# A minibinder against a Chitinimonas tetratricopeptide repeat protein

The target is a tetratricopeptide repeat protein from Chitinimonas, possibly a single domain of it. All structures and binding effects described here are computed predictions, not experimental measurements.

Target sequence: MGPWPGAAAVGEPLSSDTIRLLTEIGFAAAGRGLMAEAETIFSGLALLRPEAAFPYIGLAITRLNAGQPDEAVRVLERDGLSRCPGNIEIRVFLGLALRLARRGSESDKILLAVLAEAADHDAARLARALLGSP

Starting binder sequence: MKTKEELKKIFKEMKEEGDGSSFFDFMVIAVENIDEELLKKLLKLIKDGNVEEAVEELKKHLK

Computed backbone of the complex, before any changes:
């Protein structure tokens, strides 16, 4: 559940390449539903990069794959948007989590706002797909 | 339980529309590029705190 040993240690920061590859490993674990392992990785990445969106998105996807969409909503709202106000990717994944939590009206409002603000953003592809699904 | 299956379906459909250059495509590609056996090895290393070793091992399997 917590980060890997030494994630918060004072020392040389991890390179951008290392952060990217750790993120890949984290998403692979999350996609396969390996919840404890994905949380270890993404909680460590959130310590190292607290203003980056991807650790909160990773934690949310982990919760979604574990059948816990309400927990994914909480991670994205309480942690993600607090650290990254207005972030387009986090808002789109919040819309996904809300939809999977059967909170479709809330999801639609957030996703439509993303499209009004940032239709050309790559994450808007997911917003359009979700709004186009019944 | 159905949440996991719905998520897989959504990501599969988005992969078919993506070009591999975006954050979303990066997430989908990562799931496909790291097979289960390699992933287990990497996760063991990370759990033990050997993060840089895990990254170096992954690099050996990437093209």

The starting design has 63 residues in four helices. Helix 1 lies along target L96, L100 and L126. Helix 2 sets F23, F26 and M27 around target F27, while helices 3 and 4 cover a nonpolar stretch that includes target L21, L22 and I25. Salt bridges join binder D25 to target R125 and binder K59 to target D17.

Each trial edits the working design, the best one so far, and is compared with it. Edits always refer to binder residues.

## Helix 2, its adjoining loop and the binder's tail

Q: What does F23I/I34K do to the starting design?

A: The pair is disfavored by the calculation and is dropped. In helix 2, I23 keeps the phenylalanine's contacts with target F27, F54 and I57 and adds E89 and F93. In the following loop, K34 retains a backbone hydrogen bond to target R32 but gives up the isoleucine's packing on target I25 and A28. Binder S22 also loses its hydrogen bonds to the target. The lost loop packing is a plausible cost, though neither edit is tested alone.

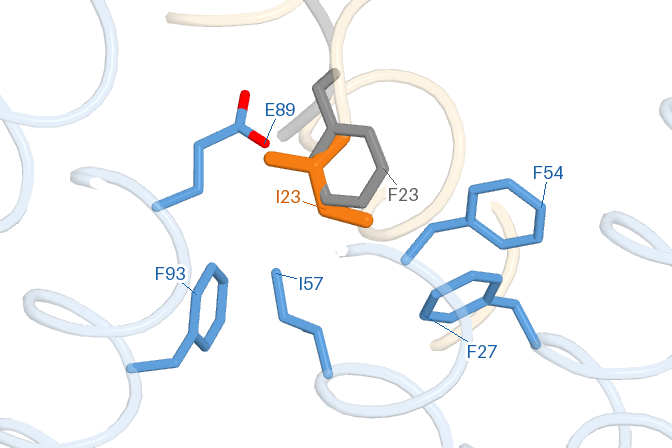
F23I beside target F27, F54, I57, E89 and F93, with the old side chain gray, the new one orange and target residues blue. Each close-up shows one of several predicted models, with close polar atoms joined by dashes; the description keeps to bonds found in a majority of the models.

Q: How does L62R, at the end of helix 4, fare?

A: It is expected to be a stronger binder and becomes the working design. The leucine only grazes target L21 and E24, whereas the arginine forms a salt bridge with E24. That pairing apparently outweighs having the positive target R20 nearby.

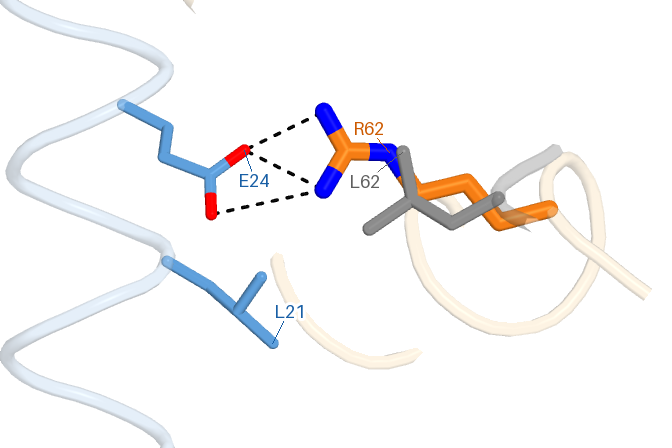
L62R with target L21 and E24.

## Helices 3 and 4 and the charged contacts

Q: What follows from L42F/E52D?

A: This is expected to be a much weaker binder, and both edits are discarded. Beforehand, L42 in helix 3 rests against target I25, and E52 in helix 4 against target L14. The variant cannot be placed reliably on the target, so its contacts offer no explanation. The bulky ring may not fit, but the shorter acid could also contribute.

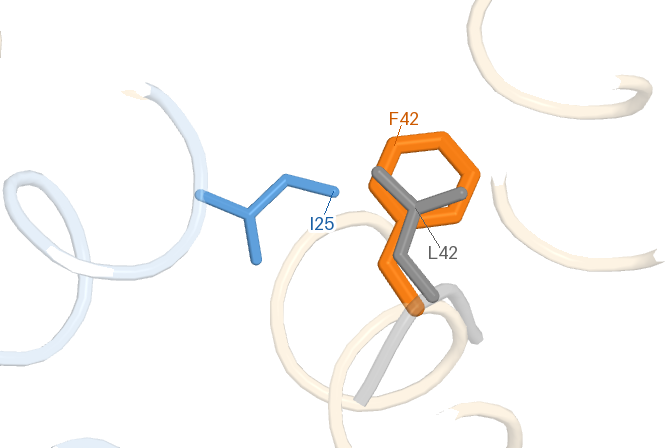
L42F with target I25.

Q: And the combination D25S/K47N/R62E?

A: The calculation disfavors it, so the working design stands. E62 replaces the salt bridge to target E24 with a like-charge encounter, a likely penalty. In helix 2, S25 has no steady contact where the aspartate lightly touches target R125, and binder E17 now pairs with that arginine. Position 47 in helix 3 stays marginal with either residue. The blame cannot be divided among the edits.

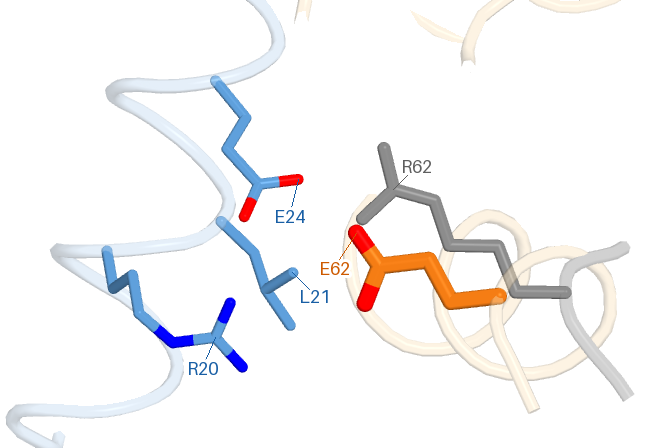
R62E with target R20, L21 and E24.

Q: What happens with V55K in helix 4?

A: A weaker binder is expected, and valine stays. The valine sits against target T18, L21 and L22. The lysine reaches target D17 and hydrogen-bonds to T18 but leaves L22, while binder V51 and E52 lose hold of target L14. The new polar contact seems a poor trade for placing a charge on this largely nonpolar patch.

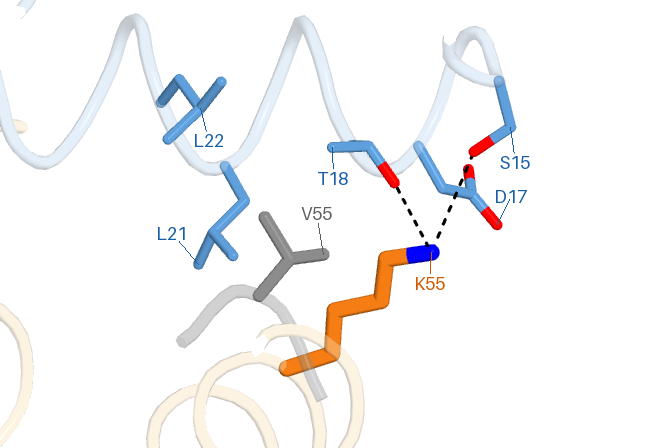
V55K with target S15, D17, T18, L21 and L22.

## Nonpolar side chains and the interface rim

Q: Does V31I in helix 2 make a difference?

A: Predicted binding is about the same, and the edit is not kept. The valine's contact is a backbone hydrogen bond to target R32. The isoleucine instead leans on target F27 and G31, while binder S22 loses its hydrogen bond to target R125. These changes may simply cancel.

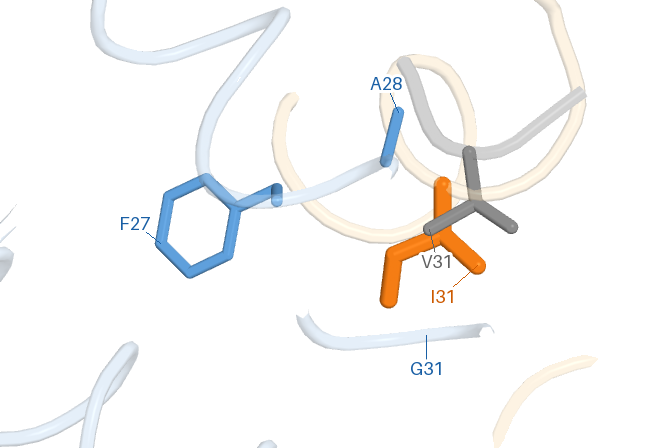
V31I with target F27, A28 and G31.

Q: What about V55I?

A: The calculation has no real preference, so valine remains. Isoleucine holds on to target L21 and L22 but not T18. The neighboring contacts with target L14 disappear, just as they do with lysine, which suggests that the lysine's trouble lies more in its own chemistry than in that loss.

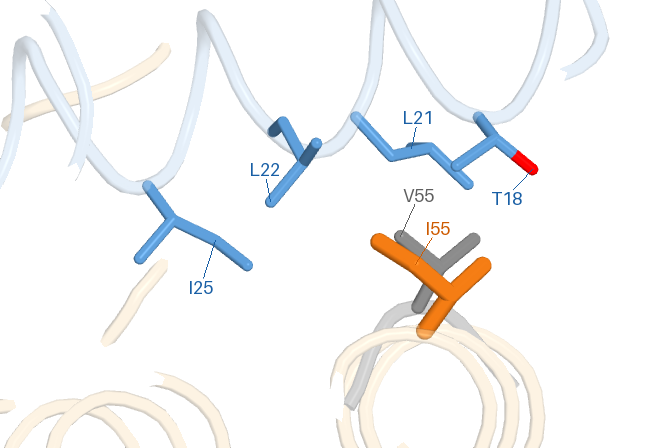
V55I with target T18, L21, L22 and I25.

Q: How is F24I in helix 2 received?

A: It is neither favored nor disfavored, and is set aside. The phenylalanine touches target F93, A123 and L126, and the isoleucine keeps only L126, while binder F11 picks up target L96. An aromatic ring appears unnecessary at position 24.

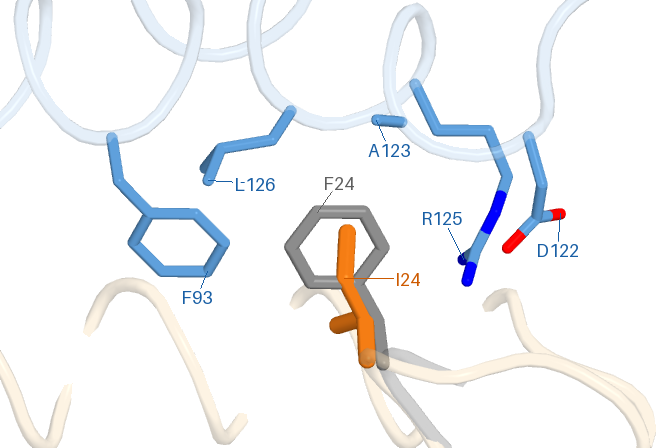
F24I with target F93, D122, A123, R125 and L126.

Q: What is the effect of F11S/E17D/E36Q?

A: Expected binding hardly moves, and none of these is carried forward. In helix 1, S11 gives up the ring's contact with target F93, and D17 loses the glutamate's slight touch on target R125. Position 36 in helix 3 brushes target R32 either way. Binder F23 gains target E89, but binder S22 loses its hydrogen bonds. The contacts do not explain why these losses cost so little.

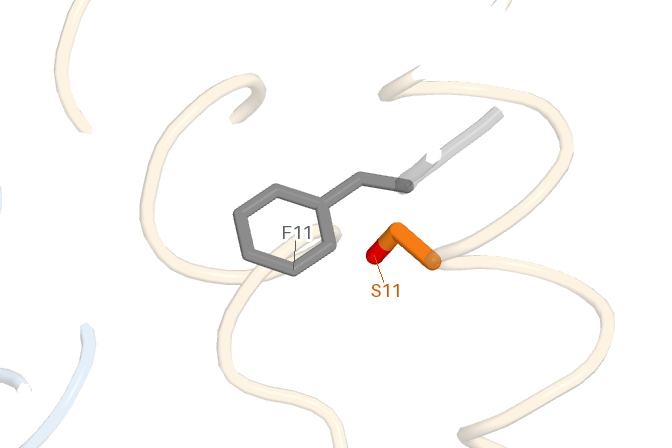
F11S, with the old binder laid onto the new pose and no target residue close enough to draw.

Q: How does E36R in helix 3 turn out?

A: The prediction is essentially unchanged, and glutamate stays. It barely reaches target R32, and the arginine brings a like charge near that residue. Position 36 is probably exposed enough for its charge to matter little.

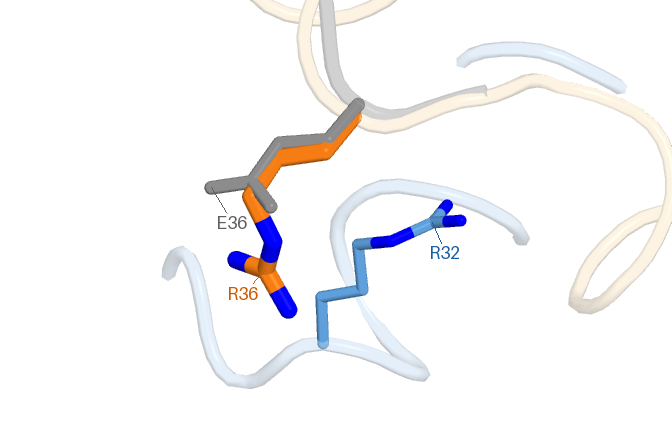
E36R with target R32.

Q: What comes of E6R/M27F?

A: The pair is expected to bind about as well as the working design and is not adopted. Position 6 in helix 1 trades a faint contact with target L100 for faint ones with target R99, S133 and P134. In helix 2, the new ring keeps the methionine's contacts with target F27 and I61, exchanging target F93 for G31. One large nonpolar side chain seems able to stand in for another here.

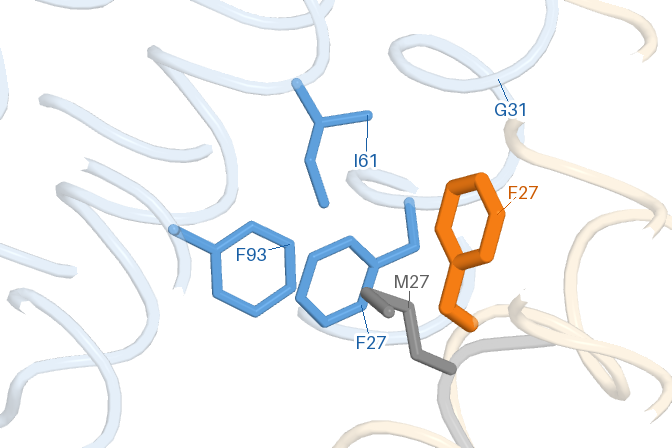
M27F with target F27, G31, I61 and F93.

## Helices 1 to 3 and the loop before helix 3

Q: Where does K4R/F24L lead?

A: It is favored by the calculation, and both edits enter the working design. In helix 1, the lysine only skims target R32, G33 and N65. The arginine hydrogen-bonds to the backbone of target G31 and R32 and lies against N65, as suits a group rich in hydrogen-bond donors. L24 keeps target F93 and L126 and swaps A123 for R125. Binder R62 also no longer sits close to target R20. The new hydrogen bonds may help, but neither edit is isolated.

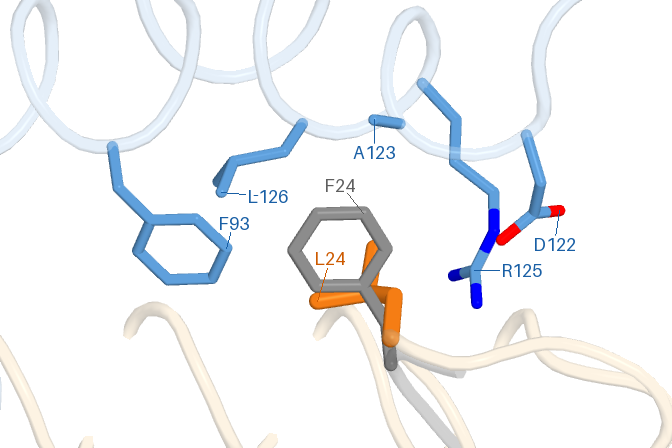
F24L with target F93, D122, A123, R125 and L126.

Q: What does L24Y/N33Q/I34Q bring?

A: The result is expected to be a weaker binder and is discarded. Y24 hydrogen-bonds to the backbone of target D122 but abandons the leucine's packing on target F93, R125 and L126. In the loop, Q33 loses the asparagine's hydrogen bond to target E24. Q34 keeps target A28 but loses I25 and the backbone bond to R32. Both trials that put a polar residue at position 34 are disfavored, hinting that isoleucine matters, although each includes other edits.

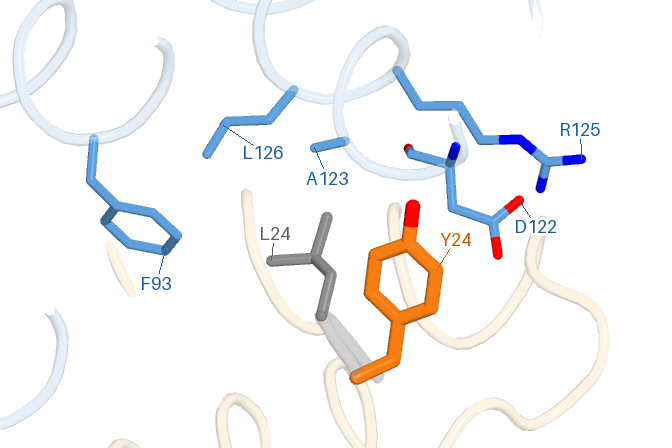
L24Y with target F93, D122, A123, R125 and L126.

Q: What is predicted for I46N in helix 3?

A: The calculation strongly disfavors it, and isoleucine is retained. I46 nestles among target W4, L22, I25 and I41, and with asparagine no dependable binding pose emerges. An amide in this greasy pocket would probably shed water without finding hydrogen-bond partners, which suggests that I46 is an anchor.

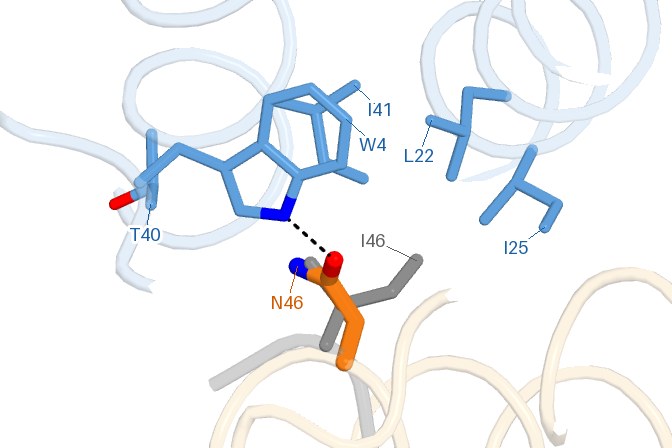
I46N with target W4, L22, I25, T40 and I41.

## Target R125 and the surrounding packing

Q: How does E17Q in helix 1 compare?

A: It is expected to be a stronger binder and joins the working design. By this stage the glutamate forms a salt bridge with target R125, whereas the glutamine hydrogen-bonds to the arginine and lies against it. The contacts alone do not settle why this is preferred. With binder D25 also near R125, a neutral partner may avoid crowding negative charges together.

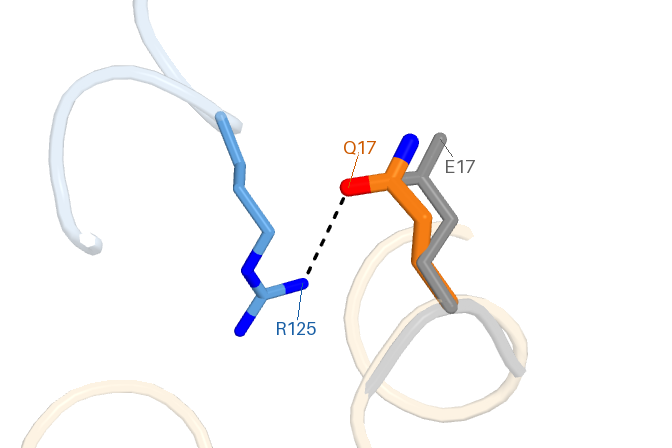
E17Q with target R125.

Q: What do I10L/V31I/V51I do together?

A: The calculation favors them, and all are carried forward. In helix 1, L10 settles against target L96 and L126, which the isoleucine only skirts. I31 makes the same contacts that valine now makes, with target F27, G31 and R32. In helix 4, I51 keeps target W4 and trades L22 for L14. Binder L7 and F11 gain contacts as T3 and E6 lose some, and binder R4 exchanges its bond to the backbone of target G31 for one to N65. Better nonpolar fit is a reasonable inference, with no single edit credited; V31I alone is neutral in its earlier trial.

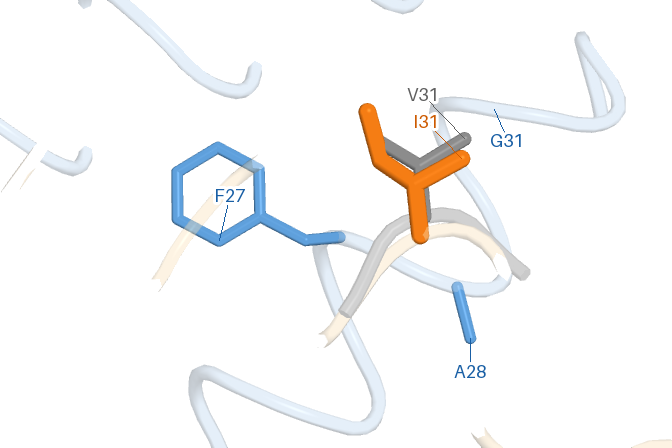
V31I with target F27, A28 and G31.

Q: What happens with D25A in helix 2?

A: A far weaker binder is expected, so aspartate stays. D25 forms a salt bridge with target R125, despite lying near the negative target D122. Alanine makes no lasting contact, and binder R4, L7 and L10 each lose an interaction too. The salt bridge probably helps hold this side in place. The milder setback in the trial containing D25S may reflect binder E17 pairing with R125, a charge the working design no longer has.

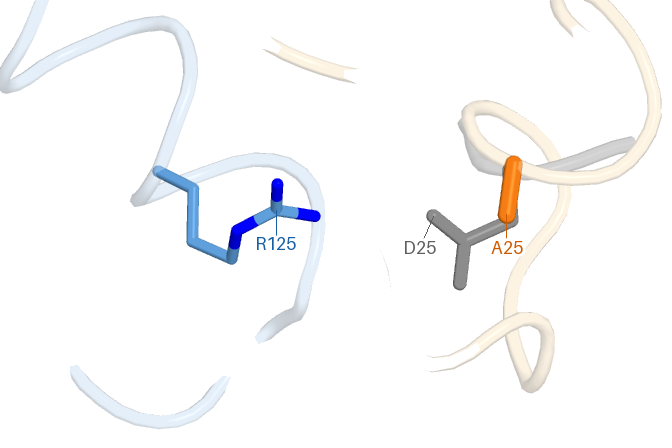
D25A with target R125.

## The resulting design and the target's preferences

The best design overall carries K4R/I10L/E17Q/F24L/V31I/V51I/L62R. It is expected to be a much stronger binder than the start, and its interface is predicted with confidence.

Final binder sequence: MKTREELKKLFKEMKEQGDGSSFLDFMVIAIENIDEELLKKLLKLIKDGNIEEAVEELKKHRK

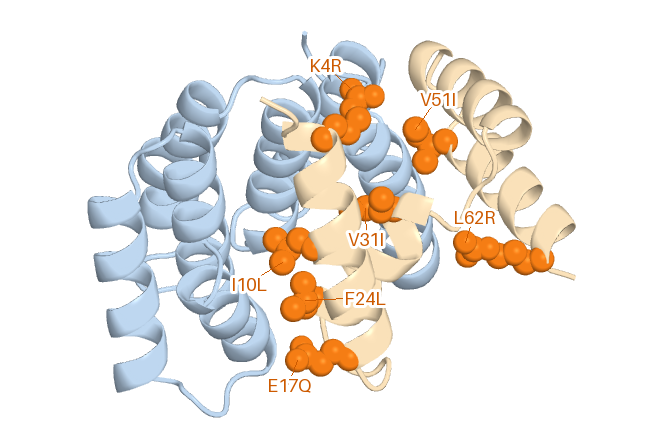
The whole final complex, with the target pale blue, the binder pale orange and side chains that differ from the start as orange spheres.

The predictions favor a broad nonpolar interface with well-placed polar partners at its edges. Binder I46 fills the pocket by target L22, I25 and I41, and position 55 suits valine or isoleucine against target L21. Binder F23, F26 and M27 surround target F27. Leucines at binder positions 10 and 24 meet target L126, though the support for them, as for keeping I34 and L42, comes only from combined edits.

Among polar contacts, the calculation favors aspartate at binder position 25 and neutral glutamine at 17, both facing target R125, and arginine at 62 opposite target E24. Arginine at binder position 4, bonding to the target backbone, belongs to a favored pair of edits.

The predictions argue most clearly against asparagine at binder position 46, lysine at 55 and removal of the acid at 25. Less directly, they count against polar residues at 34, an acid at 62 and the L42F/E52D combination.